Target, a DUF2262 domain-containing protein from Bacillota: MLGVNDFIKNVEESDDRYICYNLGKDIRIFNYVIEDEELSNIEIYISSNVHLGSIINEIIRYIAWFNQCETELRTYYENELHEKVYDTWFDDIEVYNARFTFNSADDYGATISCGDQIIPDHTLEIDFEKEEVADIRLNG

Starting design, a 77-residue minibinder: GYPYTKEEEEIMNKHYELRRELAKLRREIEATDDGEELEELKEEYEEVKEEKEEVKKKFHKVFKAEMHYERQQRKRQ

Predicted starting complex, target first:
Amino acid sequence: MLGVNDFIKNVEESDDRYICYNLGKDIRIFNYVIEDEELSNIEIYISSNVHLGSIINEIIRYIAWFNQCETELRTYYENELHEKVYDTWFDDIEVYNARFTFNSADDYGATISCGDQIIPDHTLEIDFEKEEVADIRLNG
Amino acid sequence: GYPYTKEEEEIMNKHYELRRELAKLRREIEATDDGEELEELKEEYEEVKEEKEEVKKKFHKVFKAEMHYERQQRKRQ
């Protein structure tokens, strides 16, 4: 389980509006494990007006939700991209980057850059507003 | 856009080539009923997956560099 000591300030990506953290511990987004050097591709932006310790439980809960969002993601993908997904599609997703933004405990979202096997020529940019899929864009 | 070096371009091209091959093999596996042919396809799938793992770290580095470049361009706007 992530704790405060697992959040490592990323000075280069921090500014007066947001403090950026990377993680010092493996996590799983969708069903993809991010570890080692790949952890530098996971960025957590927290409003400079918000203390990490006051919202860390919300951050942990939100990250864990991404392990549990398969039905929501399948539904959005099929409806908006007009593609039929197969049984192991969620397990085959590869995560290249994740950017979480917390303006407060009640105002947060994420953008996840990933790839799947249905549209292999593109990277998928998936925007989340809280626990809802807001957009999927094709890049590449 | 991001000015890929020749090495970075080769890494990106290889990554997408392997993704296309995995997608093709997955569809062939789904369409195959014969047990011997199915096992051969699954072996090929795993071989391609292993090859993609060898490219994974390099691909992630290039992807991160591209993301960083794009952020710098937005700051200049």

Every structure and outcome here comes from a structure prediction model, and no binding has been measured.

The first design carries Y45->G in the binder's second helix and scores about level with the starting sequence. The tyrosine hydrogen-bonds to target Q117, whereas glycine makes no stable contact, and binder R26 also loses its hydrogen bond to Q117. These bonds appear dispensable in this setting. The starting design remains the current lead.

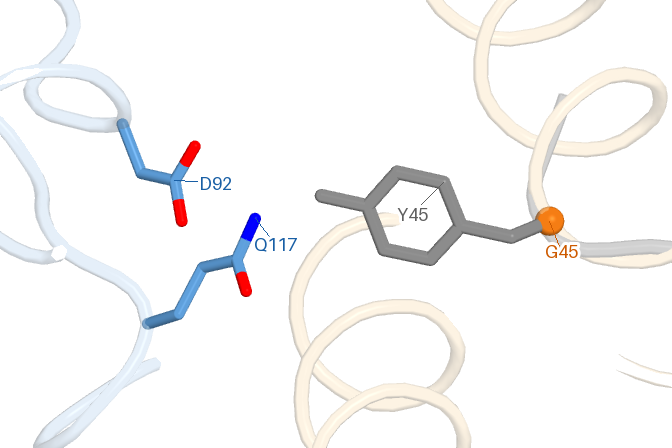
Binder Y45->G near target D92 and Q117, with the old side chain in gray, the new one in orange and target residues in blue. Here and below, any dashes link polar atoms that lie close in one sampled model; a bond that most other predictions lack is treated as absent in the text.

With L22->G, K64->R and R71->K together, the prediction is essentially unchanged, and none is kept. Binder position 22 only grazes target Q117 either way. K64 hydrogen-bonds to target S40 and rests on N41, while the longer arginine lies against E37 and N41 and forms a salt bridge with E38. K71 retains the salt bridge to target E43 without sitting close to the like-charged R99. Several binder contacts with Q117 disappear as others form at target Y86 and D92, so gains and losses may cancel.

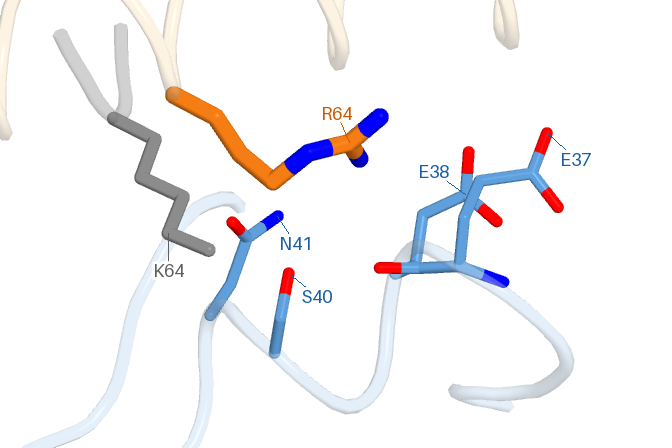
Binder K64->R with target E37, E38, S40 and N41.

F59->V, in the second helix, comes out behind the current lead in the prediction. The phenylalanine lies against Y96 on a target strand, which valine hardly reaches. Binder R19 and K56 pick up hydrogen bonds to target Y96 and Y32, but the likely cost is the missing ring: a small branched side chain is still hydrophobic, yet covers much less of a tyrosine.

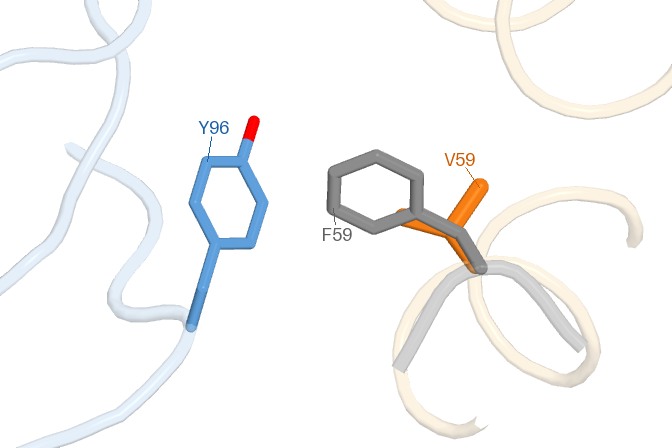
Binder F59->V beside target Y96.

H15->N, in the first helix, scores below the current lead. Histidine both hydrogen-bonds to target Y96 and packs against it, while asparagine only brushes it. Binder R19 gains a bond to Y96 but lets go of target G115 and the D116 backbone. A polar group alone seems a poor replacement for a ring that does both jobs.

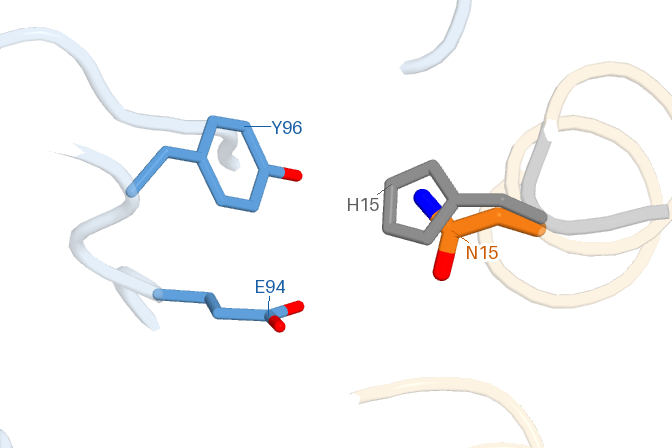
Binder H15->N with target E94 and Y96.

The design combining L22->A, E30->D and F59->D falls far behind in the prediction. The model cannot place it on the target with confidence, so its contacts cannot be read. In the lead, binder L22 and E30 only skim target Q117 and Y86, while F59 packs on Y96. Replacing that ring with a charge, on an already acidic target, is the likeliest cause, though it is not tested alone.

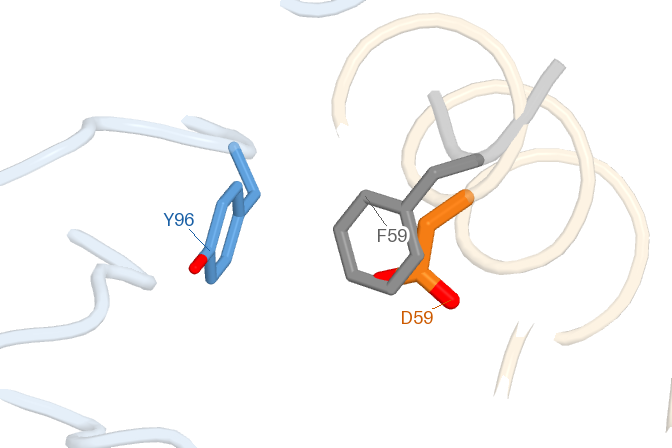
Binder F59->D near target Y96, with the variant overlaid on the earlier design's pose.

A23->V, K52->P and K64->F jointly score below the current lead. V23 touches target Q117 and P120 just as alanine does. Proline gives up the salt bridge from binder K52 to target E94 and may distort the second helix. F64 lies against target N41 and E43 but cannot make the lysine's hydrogen bond to S40. Any of the three could contribute.

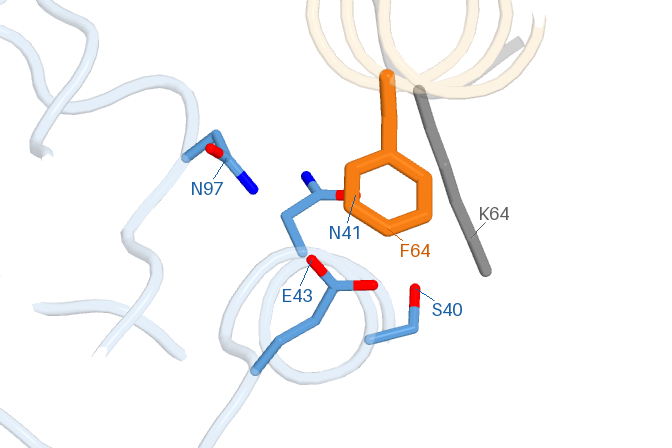
Binder K64->F with target S40, N41, E43 and N97.

K57->H comes out ahead in the prediction and becomes the current lead. This second-helix position faces an acidic target loop, where lysine packs on E37 and forms a salt bridge with it. Histidine keeps the packing and exchanges the salt bridge for a hydrogen bond to E38. A compact, less flexible polar side chain may fit here better, even without a full positive charge.

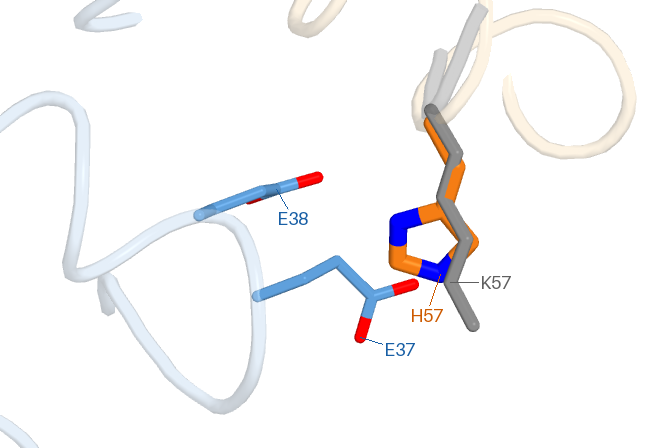
Binder K57->H with target E37 and E38.

On this new background, A23->L scores below the current lead. Alanine in the first helix sits against both target Q117 and P120, but leucine keeps only P120. Binder K56 also stops packing on target E38, although new polar contacts form with Y86 and E13. The space by this loop may be too tight for leucine, shifting the binder.

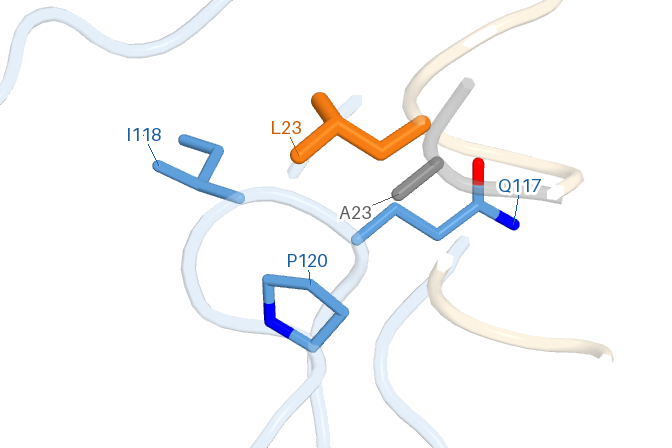
Binder A23->L with target Q117, I118 and P120.

The binder substitution Y45->F also comes out behind in the prediction. Removing the hydroxyl removes the hydrogen bond to target Q117, and the remaining ring finds no lasting contact. Glycine lost the same bond at no apparent cost, albeit in the starting design, so the contacts alone do not explain this result.

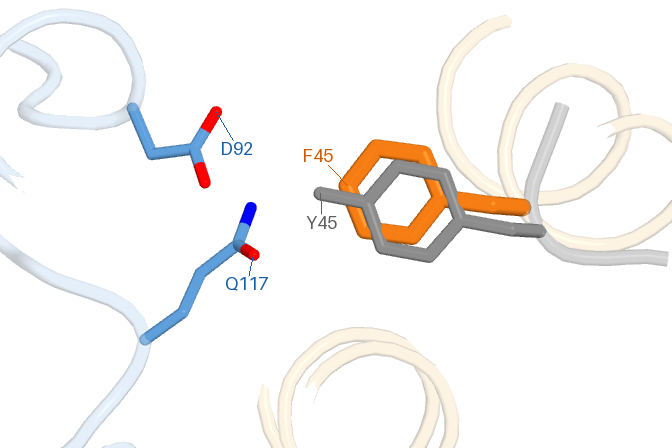
Binder Y45->F near target D92 and Q117.

A design with Y16->V, R26->G and F59->A scores far below the current lead. Binder Y16 packs on target D121 and H122 and hydrogen-bonds to T123, whereas valine reaches only P120 and D121. G26 all but loses target Y86, and A59 leaves Y96, as does the hydrogen bond from binder H15. Shrinking three large side chains probably strips too much packing, but their shares cannot be separated.

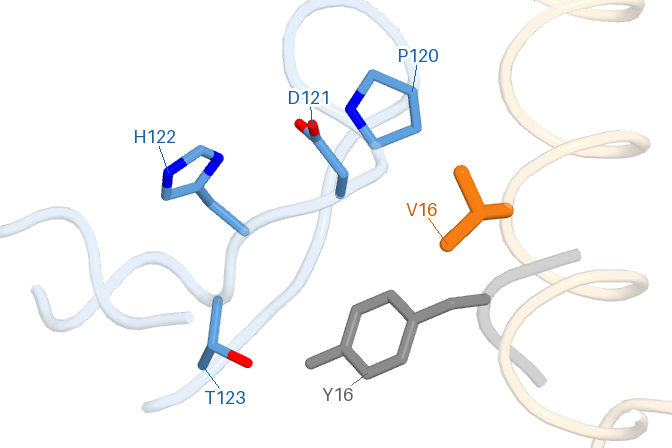
Binder Y16->V with target P120, D121, H122 and T123.

L22->F, K52->V and H57->F together put the design behind in the prediction. F22 makes fuller contact with target Q117 than leucine does. However, V52 cannot form the salt bridge to target E94, and F57 hardly meets E37 or E38. Binder K56 loses E38 too, and H15 switches its hydrogen bond from target Y96 to E94. Nonpolar side chains seem poor partners for these glutamates, though no substitution is isolated.

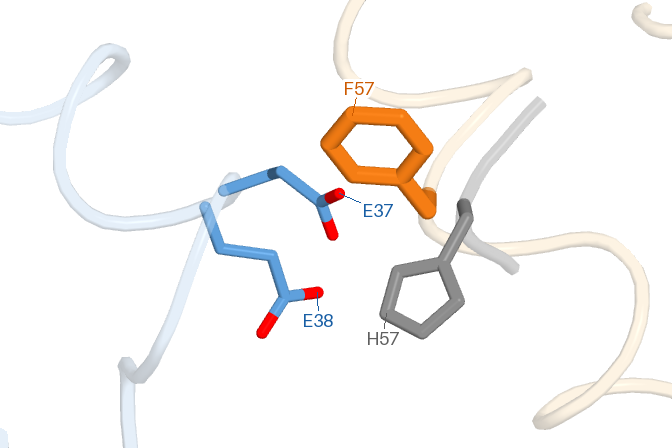
Binder H57->F with target E37 and E38.

The binder substitutions Y45->F, F59->T and K64->M come out far behind the current lead in the prediction. F45 loses the hydrogen bond to target Q117, T59 no longer holds Y96, and M64 rests on S40 and N41 without hydrogen bonding. Binder F63 also leaves target S113 and T123. Y45->F and a smaller residue at 59 have each been unfavorable alone, so their costs may add here.

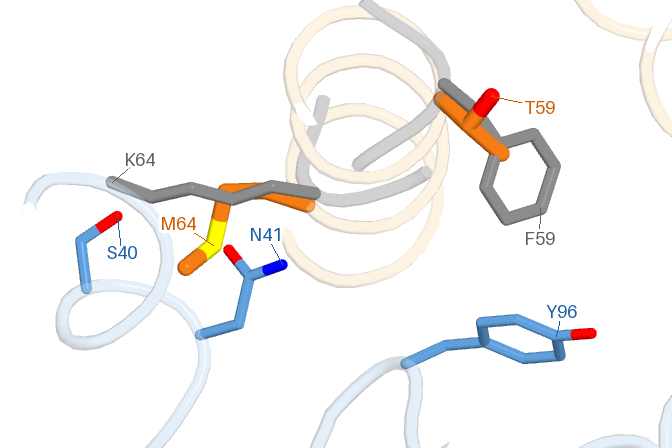
Binder K64->M and F59->T with target S40, N41 and Y96.

Combining K56->R, F59->I and H60->V gives a design that scores below the current lead. R56 keeps the lysine's salt bridge to target E38, adds one to E94, and hydrogen-bonds to Y32 and the V95 backbone. Meanwhile I59 scarcely reaches target Y96, and V60 keeps E38 but loses the histidine's packing on Y96. The richer polar network apparently cannot make up for removing two rings from that tyrosine.

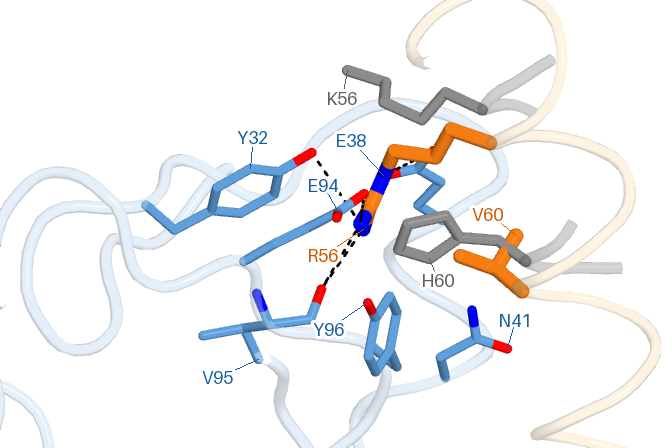
Binder K56->R and H60->V with target Y32, E38, N41, E94, V95 and Y96.

With E30->H, F63->L and R71->Y, the design lands far behind in the prediction. Position 30 has little contact before or after. Binder F63 spans target Y96, N97, S113 and T123, of which leucine keeps only Y96 and T123. Y71 loses the salt bridge to target E43, and binder K56 loses its own to E38. Poorer coverage of the target's strands is a plausible cause, but is confounded with the other changes.

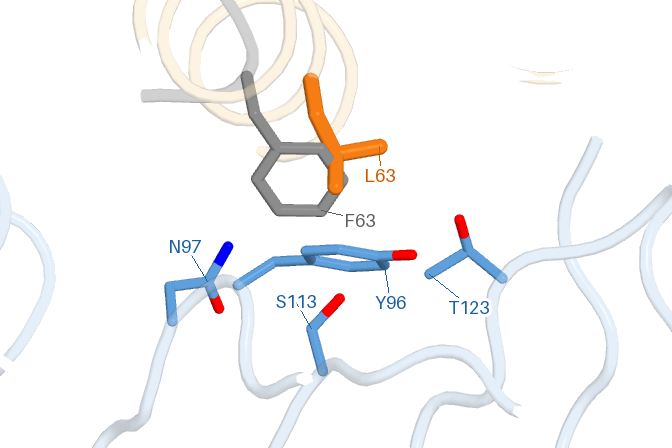
Binder F63->L with target Y96, N97, S113 and T123.

R71->E scores about even with the current lead and is not kept. Near the end of the binder's second helix, arginine pairs with target E43 while sitting close to the positive R99. Glutamate pairs with R99 instead. Because the target offers both charges here, either sign can find a partner, which may explain the tie.

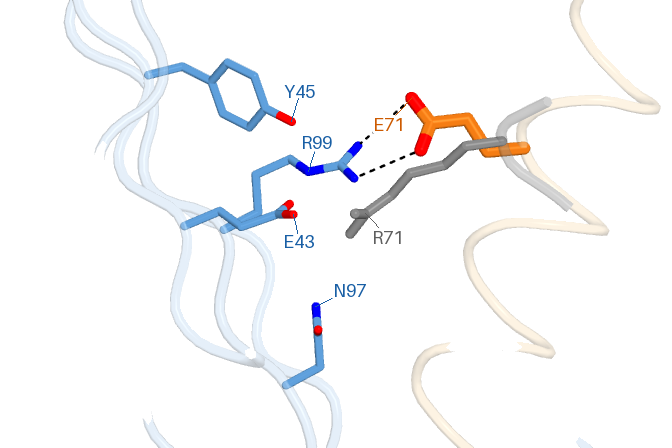
Binder R71->E with target E43, Y45, N97 and R99.

H15->R scores far below the current lead. Histidine's hydrogen bond and packing against target Y96 give way to a complex the model cannot position reliably. There are no new contacts to interpret, but together with the asparagine result this suggests that the site needs a compact ring more than it needs polarity or reach.

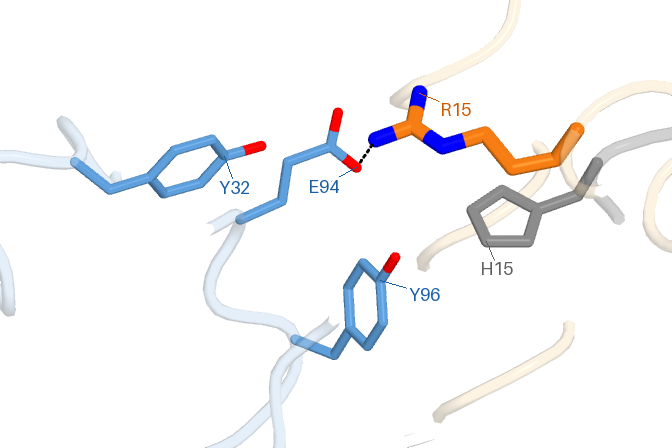
Binder H15->R with target Y32, E94 and Y96.

Y16->F, R19->M and H68->L together come out ahead in the prediction, and all three pass into the current lead. F16 keeps the packing on target D121 but gives up H122 and the hydrogen bond to T123. Binder R19 packs on target G115 and P120 and hydrogen-bonds to the backbone of D116 and H122, while methionine simply lies against G115, D116 and P120. L68 drops the histidine's bonds to target E12 and E13. Elsewhere, binder H60 gains a hydrogen bond to target E94, and binder R71 gains one to target Y45. Nonpolar packing on the loop may be cheaper than burying polar groups, though no single substitution can take the credit.

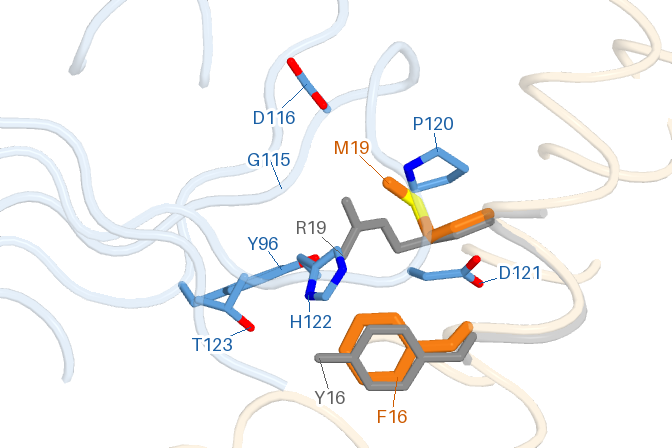
Binder R19->M and Y16->F with target Y96, G115, D116, P120, D121, H122 and T123.

R26->I, in the first helix, scores below the current lead. In this lead the arginine packs on target Y86 and forms a salt bridge with D92. Isoleucine keeps Y86 and adds Q117 but cannot pair with the aspartate. Binder Y45 also loses Q117, and binder H60 its bond to target N41. The site seems to suit a long side chain with a charged tip.

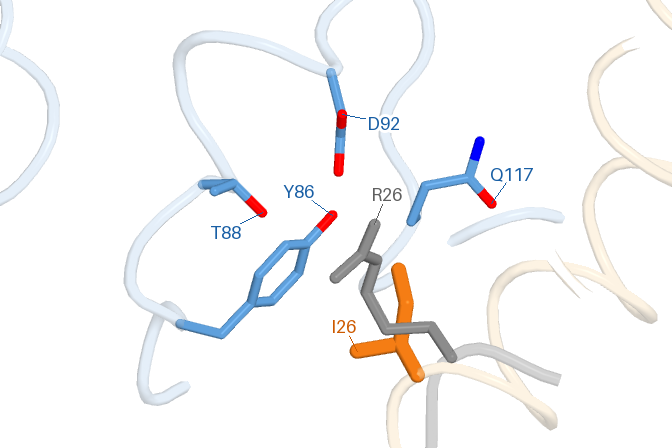
Binder R26->I with target Y86, T88, D92 and Q117.

K56->N comes out behind in the prediction and is dropped. The lysine hydrogen-bonds to target Y32 and forms a salt bridge with E38, whereas the shorter, neutral asparagine bonds only to E94. Binder H60 again loses target N41. Reach and positive charge both probably matter among these glutamates.

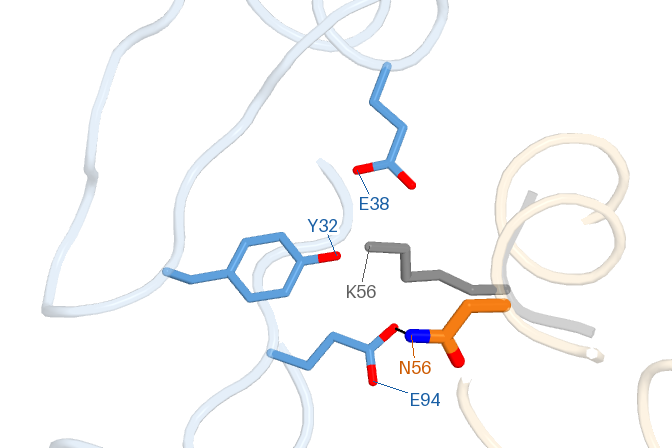
Binder K56->N with target Y32, E38 and E94.

The best design overall carries Y16->F, R19->M, K57->H and H68->L. It scores far above the starting design, and its interface is predicted with confidence.

Final sequence: GYPYTKEEEEIMNKHFELMRELAKLRREIEATDDGEELEELKEEYEEVKEEKEEVKHKFHKVFKAEMLYERQQRKRQ

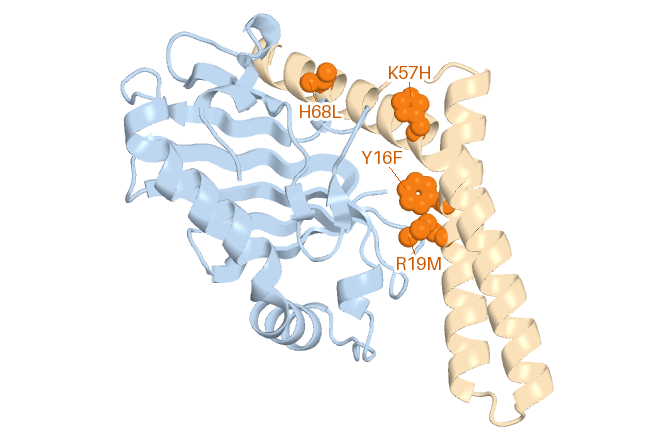
The whole final complex, with the target in pale blue, the binder in pale orange and side chains that differ from the start as orange spheres.

The predictions favor a binder that surrounds target Y96 with rings: H15 from the first helix, and F59, H60 and F63 from the second. The evidence is clearest for H15 and F59, where single substitutions are unfavorable. H60 and F63 are replaced only alongside other changes.

Along the target stretch from G115 to D121, the favored binder presents nonpolar F16 and M19, which arrive as a set with L68, and a small residue at 23. Binder R20 pairs with target D121 throughout the starting and final designs but is never varied. Around the acidic patches, the predictions favor long, positive binder side chains, with R26 facing target D92 and K56 facing E38, and a histidine at 57 beside E37. Binder K52 at target E94 and K64 at S40 have weaker support, and binder position 71 accepts either charge.

The changes to avoid, by these predictions, are replacing the rings around target Y96, putting leucine at binder position 23 or phenylalanine at 45, and removing the charge from 26 or 56. Extra hydrogen bonds do not by themselves make a design come out ahead.